Mutating an antibody Fv against a DUF2794 domain-containing protein

The starting design was a 229-residue antibody Fv, modelled against a DUF2794 domain-containing protein from Alphaproteobacteria.

Target: MSDVLSFDDHPPARPVLANRPGRDLATIFFDRRELRLILDIYGYMVARGEWRDYAIGQHRDSCTFAVFRRTADGALYRIRKEPALANRQGAYSVVSASGQVLKRGRELAQVLKVFDKKRLRVVD

Starting design: VH: QVQLVQSGAEVKKPGASVKVSCKASGYTFTNYDINWVRQAPGQGLEWMGDIMVRFGLTQYDKKFQGRVTMTRDTSISTAYMELSRLRSDDTAVYYCARINGYYRDLRSMDVWGQGTTVTVSS VL: DIQMTQSPSFLSASVGDRVTITCRASQGINNYLAWYQQKPEKAPKRLIYAASRLASGVPSRFSGSGSGTEFTLTISSLQPEDFATYYCQQTYSSYYTFGQGTKLEIK

Predicted starting complex, target first:
Amino acid sequence: MSDVLSFDDHPPARPVLANRPGRDLATIFFDRRELRLILDIYGYMVARGEWRDYAIGQHRDSCTFAVFRRTADGALYRIRKEPALANRQGAYSVVSASGQVLKRGRELAQVLKVFDKKRLRVVD
Amino acid sequence: QVQLVQSGAEVKKPGASVKVSCKASGYTFTNYDINWVRQAPGQGLEWMGDIMVRFGLTQYDKKFQGRVTMTRDTSISTAYMELSRLRSDDTAVYYCARINGYYRDLRSMDVWGQGTTVTVSS
Amino acid sequence: DIQMTQSPSFLSASVGDRVTITCRASQGINNYLAWYQQKPEKAPKRLIYAASRLASGVPSRFSGSGSGTEFTLTISSLQPEDFATYYCQQTYSSYYTFGQGTKLEIK
């Protein structure tokens, strides 16, 4: 029996961009490869019923992919890119709802493995 | 009901450009990536590149980098592929196909357009 | 790029035969592999995704197996309508590459 869910059965959130009016060529964004990695984990978590919506924030010094169970509850996690840290602790991080950095690193794929564990706040 | 409908056949001279359209219906266009695949006469399938419809971000196979441009217009649910500086070995059938943009297990081409024949002759 | 190599390139078989087509990846691709059937002058049709999952509406005589670098498509009892060219495709990397194809002729 197939348990694969159609994406049309789980509509995604619309992207939300918090850009200022005028020319803001200094904003940080995710590129094609980065978004592919993020959307792969997002789709997995939506299929599990863990996440329902997302929003993208683009700022002068960072960008974030925020994930939600319910928009009224605020973000469950933020996947963050901070290029200034690329040659230090790493540009990528996952931040909890409380603001705690759960994982940081130089490789987005490795940082996203924080979501591979079945023990993310849910006990069967 | 879910379908991709492509523009009609094109005959071009070497050095020209061609722009093929792919109109989506029956599904949420922005939830999928649109891929372009070509097939020269008697040959196999050749992946050219894709566009993440929601974001407008593209990836092209190295063979076509610099000659291909993939775009979309979300207001009319249509993707486009433009190939420039055509030569005779660009004669092929060009297909669009969708890939689910989120579910890894569905990363495969479940719906294809009917194909657009592009003939490049001197 | 990840290269996909199919074997055989051509296959001639009789109705009722069991047919196996192999696809080999130049590096590990987990289960990000799909199989397509293409009949003359038609668009390809997806048969198998995620290496082993049968697409909706595809007859159960088709099956896929494998992971990592070696994959097989099996037709358990060949039917006249199975005359076609078959392609594997990896979608593990950013560049989705196809195998060169296997043309299946039915006597």
């Amino acid at each position: 029996m197939s348990d694969v869910l159609s994406f049309d059965d789980h509509p995604p959130a619309r992207p939300v961009l918090a850009n200022r009016p005028g020319r803001d060529l200094a904003t940080i964004f995710f590129d094609r490869r980065e978004l592919r990695l993020i959307l792969d984990i997002y789709g997995y978590m939506v299929a599990r019923g863990e996440w329902r919506d997302y929003a993208i924030g683009q700022h002068r010094d960072s960008c974030t992919f925020a994930v939600f169970r319910r928009t009224a509850d605020g973000a469950l996690y933020r996947i963050r890119k901070e290029p200034a840290l690329a040659n230090r602790q790493g540009a990528y991080s996952v931040v909890s709802a409380s603001g705690q950095v759960l994982k940081r690193g130089r490789e987005l794929a490795q940082v996203l493995k924080v979501f591979d564990k079945k023990r993310l706040r849910v006990v069967d | 009901q879910v379908q991709l409908v492509q523009s009609g056949a094109e005959v071009k001279k070497p050095g020209a450009s061609v722009k093929v359209s792919c109109k989506a219906s029956g599904y949420t266009f922005t939830n999928y990536d649109i891929n372009w695949v070509r097939q020269a006469p008697g040959q196999g399938l050749e992946w050219m590149g894709d566009i993440m419809v929601r974001f407008g971000l593209t990836q092209y196979d190295k063979k076509f980098q610099g000659r291909v441009t993939m775009t979309r217009d979300t207001s009319i649910s249509t993707a486009y592929m433009e190939l420039s500086r055509l030569r005779s070995d660009d004669t092929a059938v060009y297909y669009c196909a969708r890939i689910n943009g989120y579910y890894r297990d569905l990363r495969s081409m479940d719906v294809w357009g009917q194909g657009t024949t592009v003939t490049v002759s001197s | 790029d990840i290269q996909m190599t199919q074997s055989p390139s051509f296959l001639s078989a009789s109705v009722g035969d069991r047919v196996t087509i192999t696809c080999r990846a130049s590096q590990g691709i987990n289960n990000y592999l799909a199989w397509y059937q293409q009949k003359p002058e038609k668009a390809p049709k997806r048969l198998i995704y995620a290496a082993s999952r049968l697409a909706s509406g595809v007859p159960s005589r088709f099956s896929g197996s494998g992971s990592g670098t070696e994959f097989t498509l099996t037709i358990s009892s060949l039917q006249p309508e199975d005359f076609a060219t078959y392609y594997c495709q990896q979608t593990y990397s950013s560049y989705y590459t196809f195998g060169q194809g296997t043309k299946l002729e039915i006597k």

All structures and outcomes here were computed predictions, not laboratory measurements. Numbering is sequential along each chain, with no antibody scheme. Binder residues carry a chain prefix, and unprefixed residues belong to the target.

The modelled Fv met the target through its VH loops, with no steady contact from VL. VH D50, VH D33 and VH R107 formed salt bridges with the helical target residues R32, R36 and D40, respectively, although VH R107 also lay near the like-charged R36. In CDR-H2, VH M52 and VH L57 rested against R32, and VH F55 against L35 and I56. In CDR-H3, VH Y102 and VH Y103 covered a largely nonpolar patch that included L39, Y42, G43, A47 and the loop residue F7. Each mutant was compared with the template, meaning the best design so far.

1. After VH N31D in CDR-H1, the binder was predicted to bind far more loosely. The asparagine had touched F7 and hydrogen-bonded to D8, whereas the mutant could not be placed reliably. In the starting pose, a carboxylate facing D8 may have turned a hydrogen bond into repulsion.

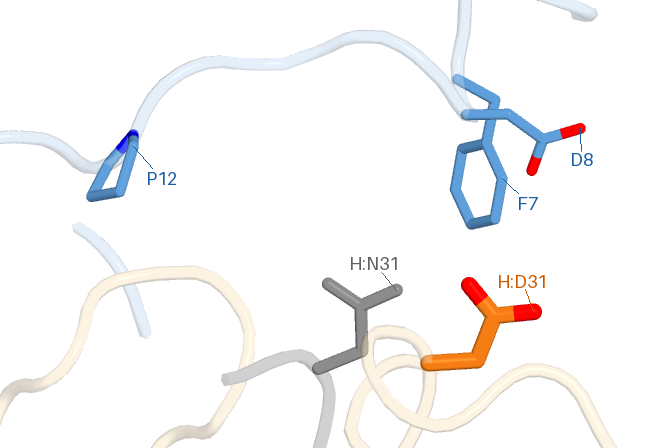
VH N31D near target F7, D8 and P12, with the old side chain gray, the new one orange and target residues blue. Dashes in these pictures mark polar contacts in a single prediction; the text counts only contacts that most of the models share.

2. Predicted binding, given VH M52Y and VH Y103M, dropped steeply. VH M52 had lain against R32, and VH Y103 had spanned L5, S6, F7, G43 and A47. No dependable pose emerged, so crowding near R32 and loss of the broad aromatic contact both remained possible causes.

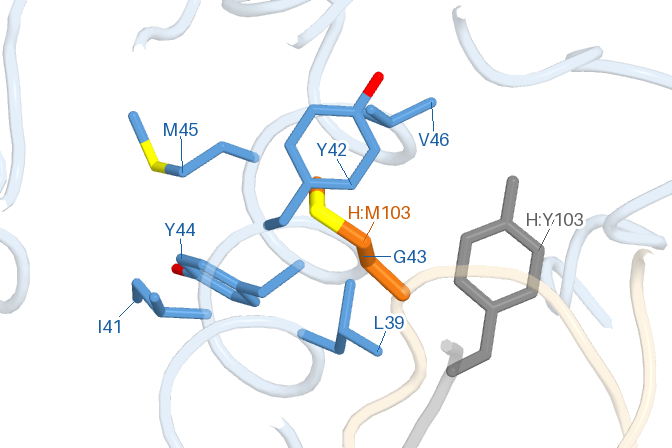
VH Y103M overlaid on the earlier pose, near target L39, Y42, G43 and V46.

3. Per the model, binding after VH N100F in CDR-H3 moved neither up nor down. The ring packed against F7, which the asparagine had only grazed. VH Y102 gained a backbone hydrogen bond with G43 and VH Y103 reached Y44, but VH N31 lost F7 and VH Y103 lost S6. These changes may have cancelled, and the mutation was not kept.

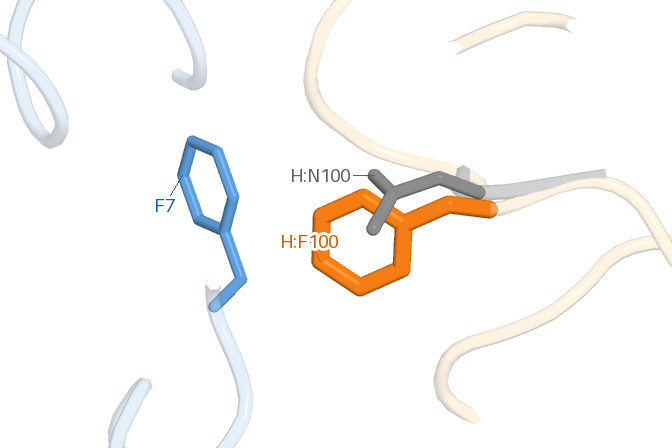
VH N100F beside target F7.

4. The mutant with VH D33A and VH Y103M was predicted to bind much less strongly. Alanine could not keep the salt bridge to R36, methionine replaced the ring over G43 and A47, and the complex had no convincing pose. Either loss could have been responsible.

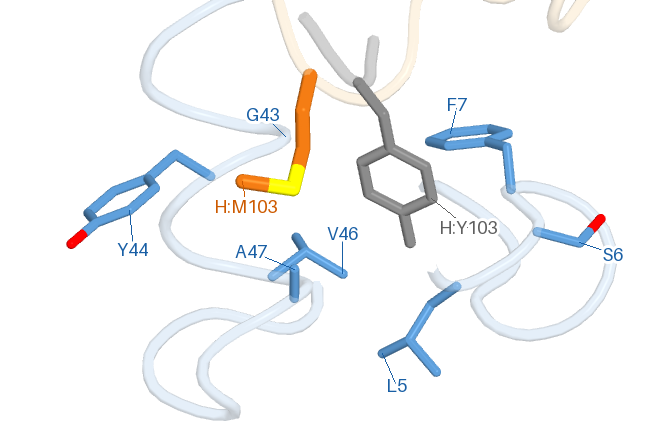
VH Y103M overlaid on the earlier pose, near target L5, F7, G43 and A47.

5. After VH G101L and VH R104K in CDR-H3, the binder was predicted to bind tighter. Leucine kept the backbone hydrogen bond to R36 and added packing against L39, while lysine gave up the arginine's contact with D40. The pose shifted: VH N31 left F7 and D8, and VH Y103 traded L5 for Y44. Covering the nonpolar L39 was a plausible benefit, but the mutations were not tested apart. Both entered the template.

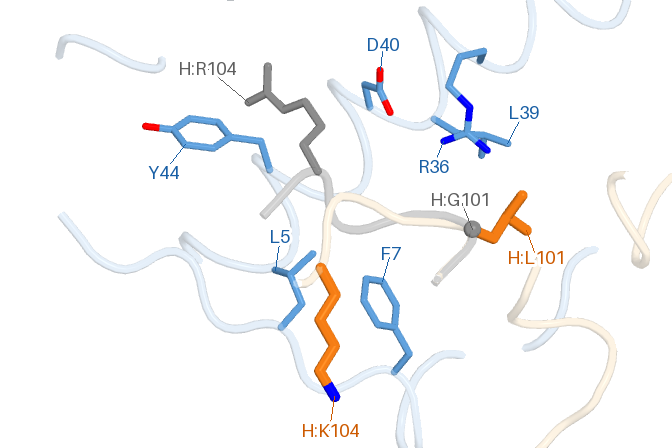
VH G101L and VH R104K near target R36, L39 and D40.

6. Predicted binding, given VH Y102I, rose. Isoleucine kept the tyrosine's contacts with F7, L39 and Y42 and exchanged Y54 for G43. The pose shifted again, moving VH Y103 from Y44 to V46. A compact, branched side chain may have fitted the helix better than the long phenol. The mutation was carried forward.

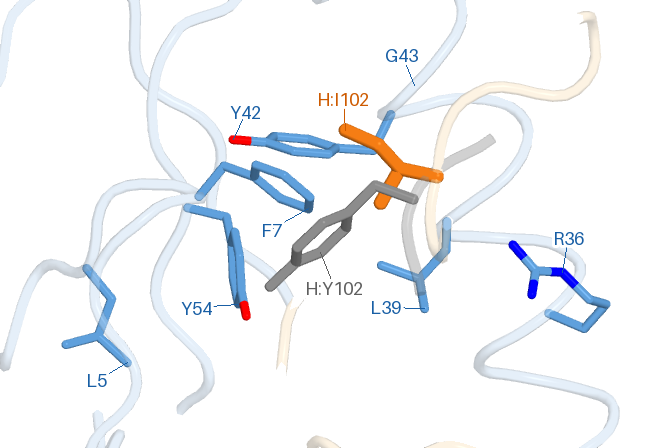
VH Y102I among target F7, L39, Y42, G43 and Y54.

7. Per the model, binding after VH T30L and VH D33Y in CDR-H1 moved sharply downward. VH T30 had made no lasting contact, while VH D33 had paired with R36. The mutant's placement was uncertain. Losing the salt bridge seemed the likelier cause, in line with mutant 4, though neither mutant isolated it.

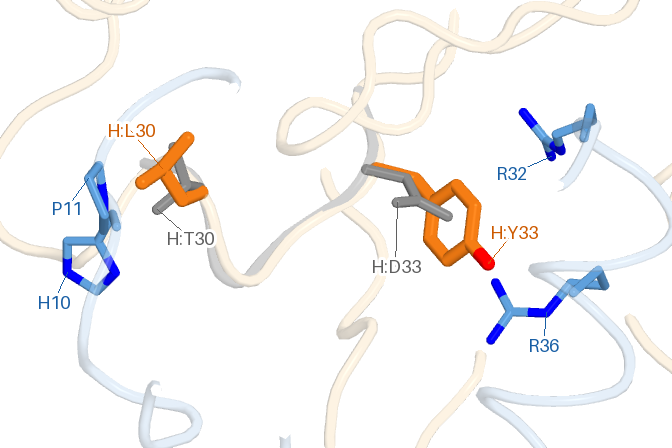
VH D33Y and VH T30L overlaid on the earlier pose, near target H10, P11, R32 and R36.

8. The VH D50Q mutant was computed to bind far less strongly. The salt bridge to R32 disappeared and the Fv took a different pose, in which the glutamine merely brushed Y54. A neutral amide apparently could not replace the charge that held CDR-H2 against the arginine.

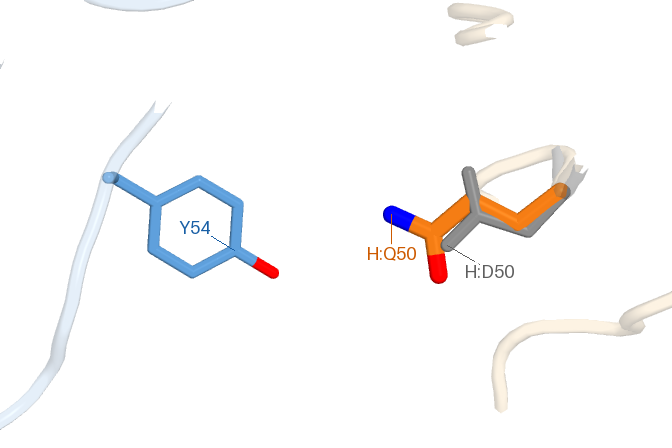
VH D50Q near target Y54, with the old binder overlaid on the new pose.

9. After VH N31S, the binder was predicted to bind as before. The asparagine lay against F7 in this template, and serine only skimmed F7 and D8. That packing seemed to matter little, and the template was unchanged.

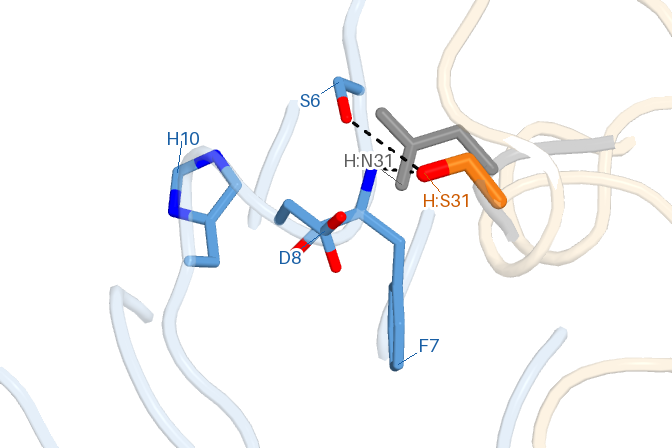
VH N31S near target S6, F7, D8 and H10.

10. Predicted binding, given VH R54L in CDR-H2, dropped steeply. The arginine had made only glancing contact with F7 and Y54. Leucine settled against P15, the pose shifted, and VH Y103 lost G43. The arginine's sparse contacts did not explain so large a loss.

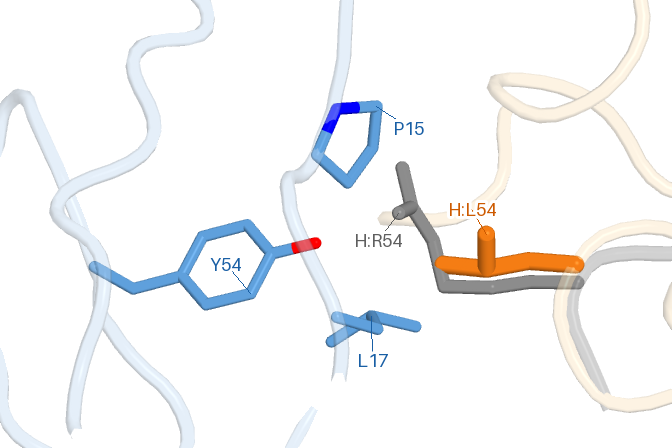
VH R54L near target P15, L17 and Y54, with the old binder overlaid on the new pose.

11. Per the model, binding after VH F55V and VH Q59W in CDR-H2 moved far downward. VH F55 had covered L35 and I56, and VH Q59 had leaned on R32. No reliable pose remained. Valine may have been too short for the hydrophobic pair, or tryptophan too bulky beside R32.

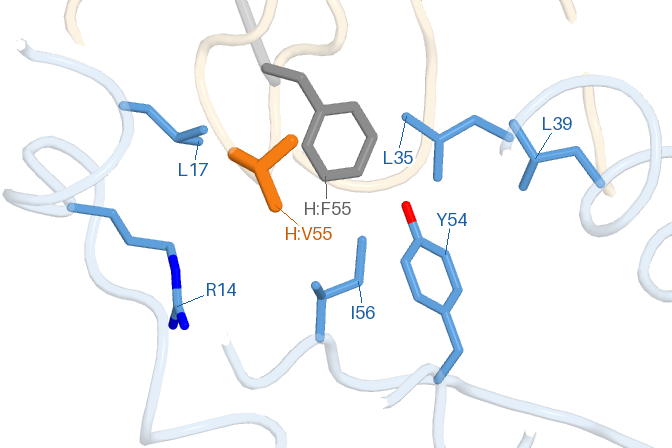
VH F55V near target L35, L39, Y54 and I56.

12. The mutant with VH T58P and VH L101T was computed to bind about as strongly as the template. VH position 58, in CDR-H2, grazed R32 before and after. VH T101 kept the contact with F7 and the backbone hydrogen bond to R36 but lost L39, and VH Y103 lost G43. The pair was not adopted.

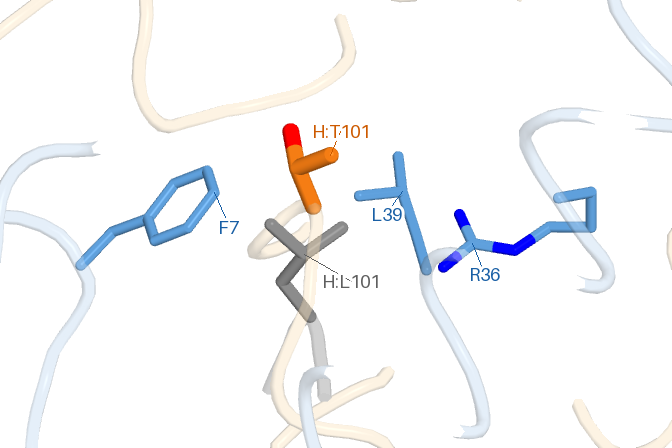
VH L101T near target F7, R36 and L39.

13. After VH Y103L, the binder was predicted to bind more loosely. Tyrosine had lain across G43, V46 and A47, whereas leucine hardly reached G43. Glycine and alanine leave a shallow surface on a helix, which a flat ring probably covered better than a branched chain.

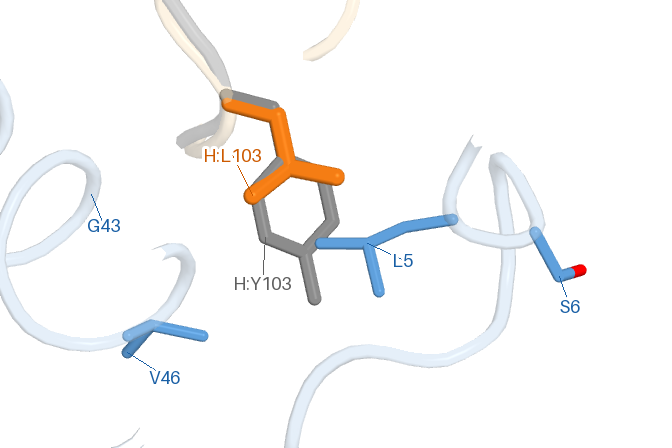
VH Y103L near target L5, S6, G43 and V46, with the old binder overlaid on the new pose.

14. Predicted binding, given VH T58P alone, rose. Proline touched R32 as lightly as threonine had, so the contacts offered no explanation, though it may have stiffened CDR-H2 in a useful shape. The mutation joined the template. Comparison with mutant 12 suggested that VH L101T had offset this gain, perhaps by giving up L39.

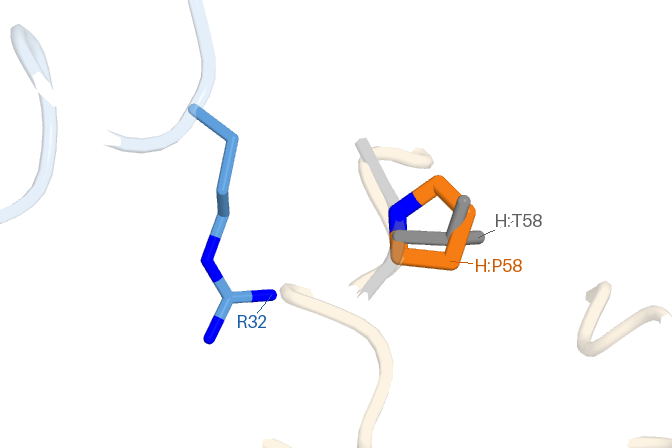
VH T58P beside target R32.

15. Per the model, binding after VH Q59H and VH I102E moved sharply downward. VH Q59 had rested on R32, and VH I102 on L39, Y42 and G43. The mutant had no trustworthy pose. Burying a carboxylate on that nonpolar patch was probably costly, although the histidine may also have contributed.

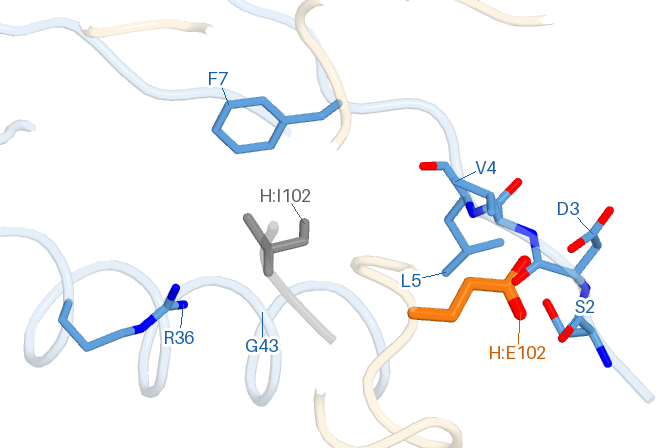
VH I102E overlaid on the earlier pose, near target L5, F7, R36 and G43.

16. The mutant with VH D50W and VH I102V was computed to bind much less strongly. In a different pose, tryptophan only brushed Y54, and valine met F7 and L35 instead of L39, Y42 and G43. Loss of the R32 salt bridge could have sufficed, as mutant 8 suggested, so the valine's own effect remained unknown.

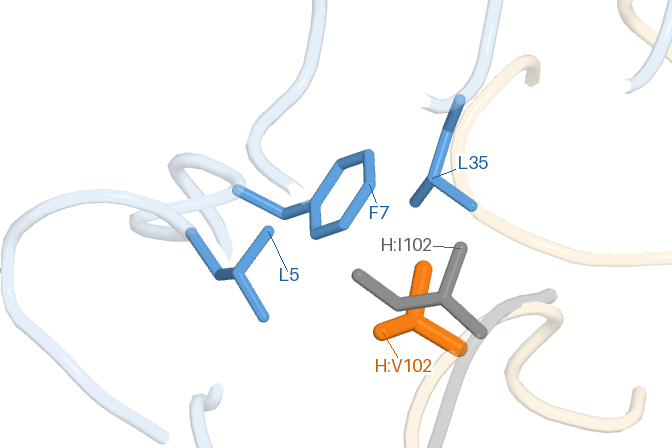
VH I102V near target L5, F7 and L35, with the old binder overlaid on the new pose.

17. After VH N31D and VH Y103F, the binder was predicted to bind as before. Phenylalanine lost L5 but held G43, V46 and A47, suggesting that the ring mattered more than the hydroxyl. The pose shifted, and VH K104 lost a contact with D40 that it had made in the template. VH D31 had no steady partner. In contrast to mutant 1, the replaced asparagine only grazed F7 and had no bond to D8, which may be why aspartate was tolerated here. Neither mutation was kept.

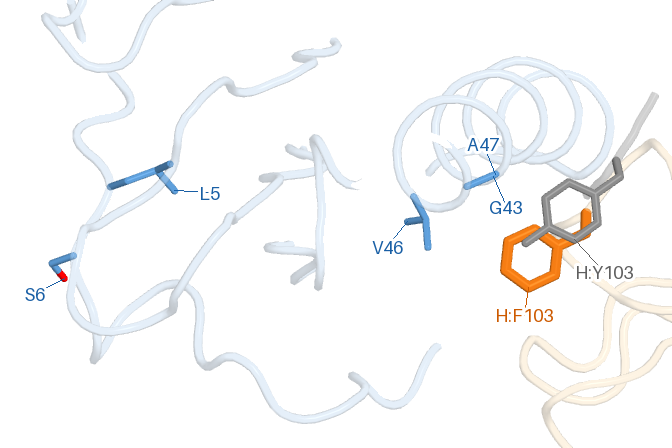
VH Y103F near target L5, G43, V46 and A47.

The best design was mutant 14, carrying VH T58P, VH G101L, VH Y102I and VH R104K. It had a confidently modelled interface and was predicted to bind far better than the start.

Final design: VH: QVQLVQSGAEVKKPGASVKVSCKASGYTFTNYDINWVRQAPGQGLEWMGDIMVRFGLPQYDKKFQGRVTMTRDTSISTAYMELSRLRSDDTAVYYCARINLIYKDLRSMDVWGQGTTVTVSS VL: DIQMTQSPSFLSASVGDRVTITCRASQGINNYLAWYQQKPEKAPKRLIYAASRLASGVPSRFSGSGSGTEFTLTISSLQPEDFATYYCQQTYSSYYTFGQGTKLEIK

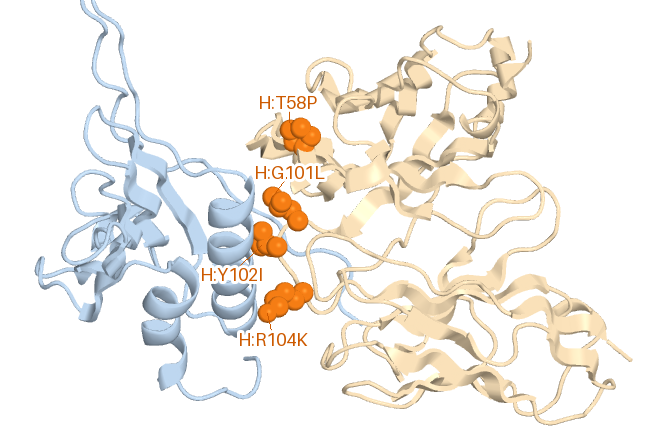
The final complex, with the target pale blue, the binder pale orange and side chains that differ from the start as orange spheres.

Overall, the predictions favored a binder that matched both the charged and the nonpolar parts of the target's helical face. On the charged part, that meant acids at VH 50 and VH 33 for R32 and R36, with the evidence cleanest for VH 50. VH R107 paired with D40 but was never varied. On the nonpolar part, they favored leucine at VH 101 against L39 (introduced together with lysine at VH 104), a compact hydrophobic residue at VH 102 against L39, Y42 and G43, and an aromatic ring at VH 103 over G43, V46 and A47. In CDR-H2, the favored design kept VH F55 on L35 and I56, with arginine at VH 54 and proline at VH 58 preferred for reasons the contacts left unclear. The predictions argued against removing either acid, placing leucine at VH 54 or losing the ring at VH 103. More tentatively, they disfavored an acid at VH 102, or at VH 31 when it faced D8.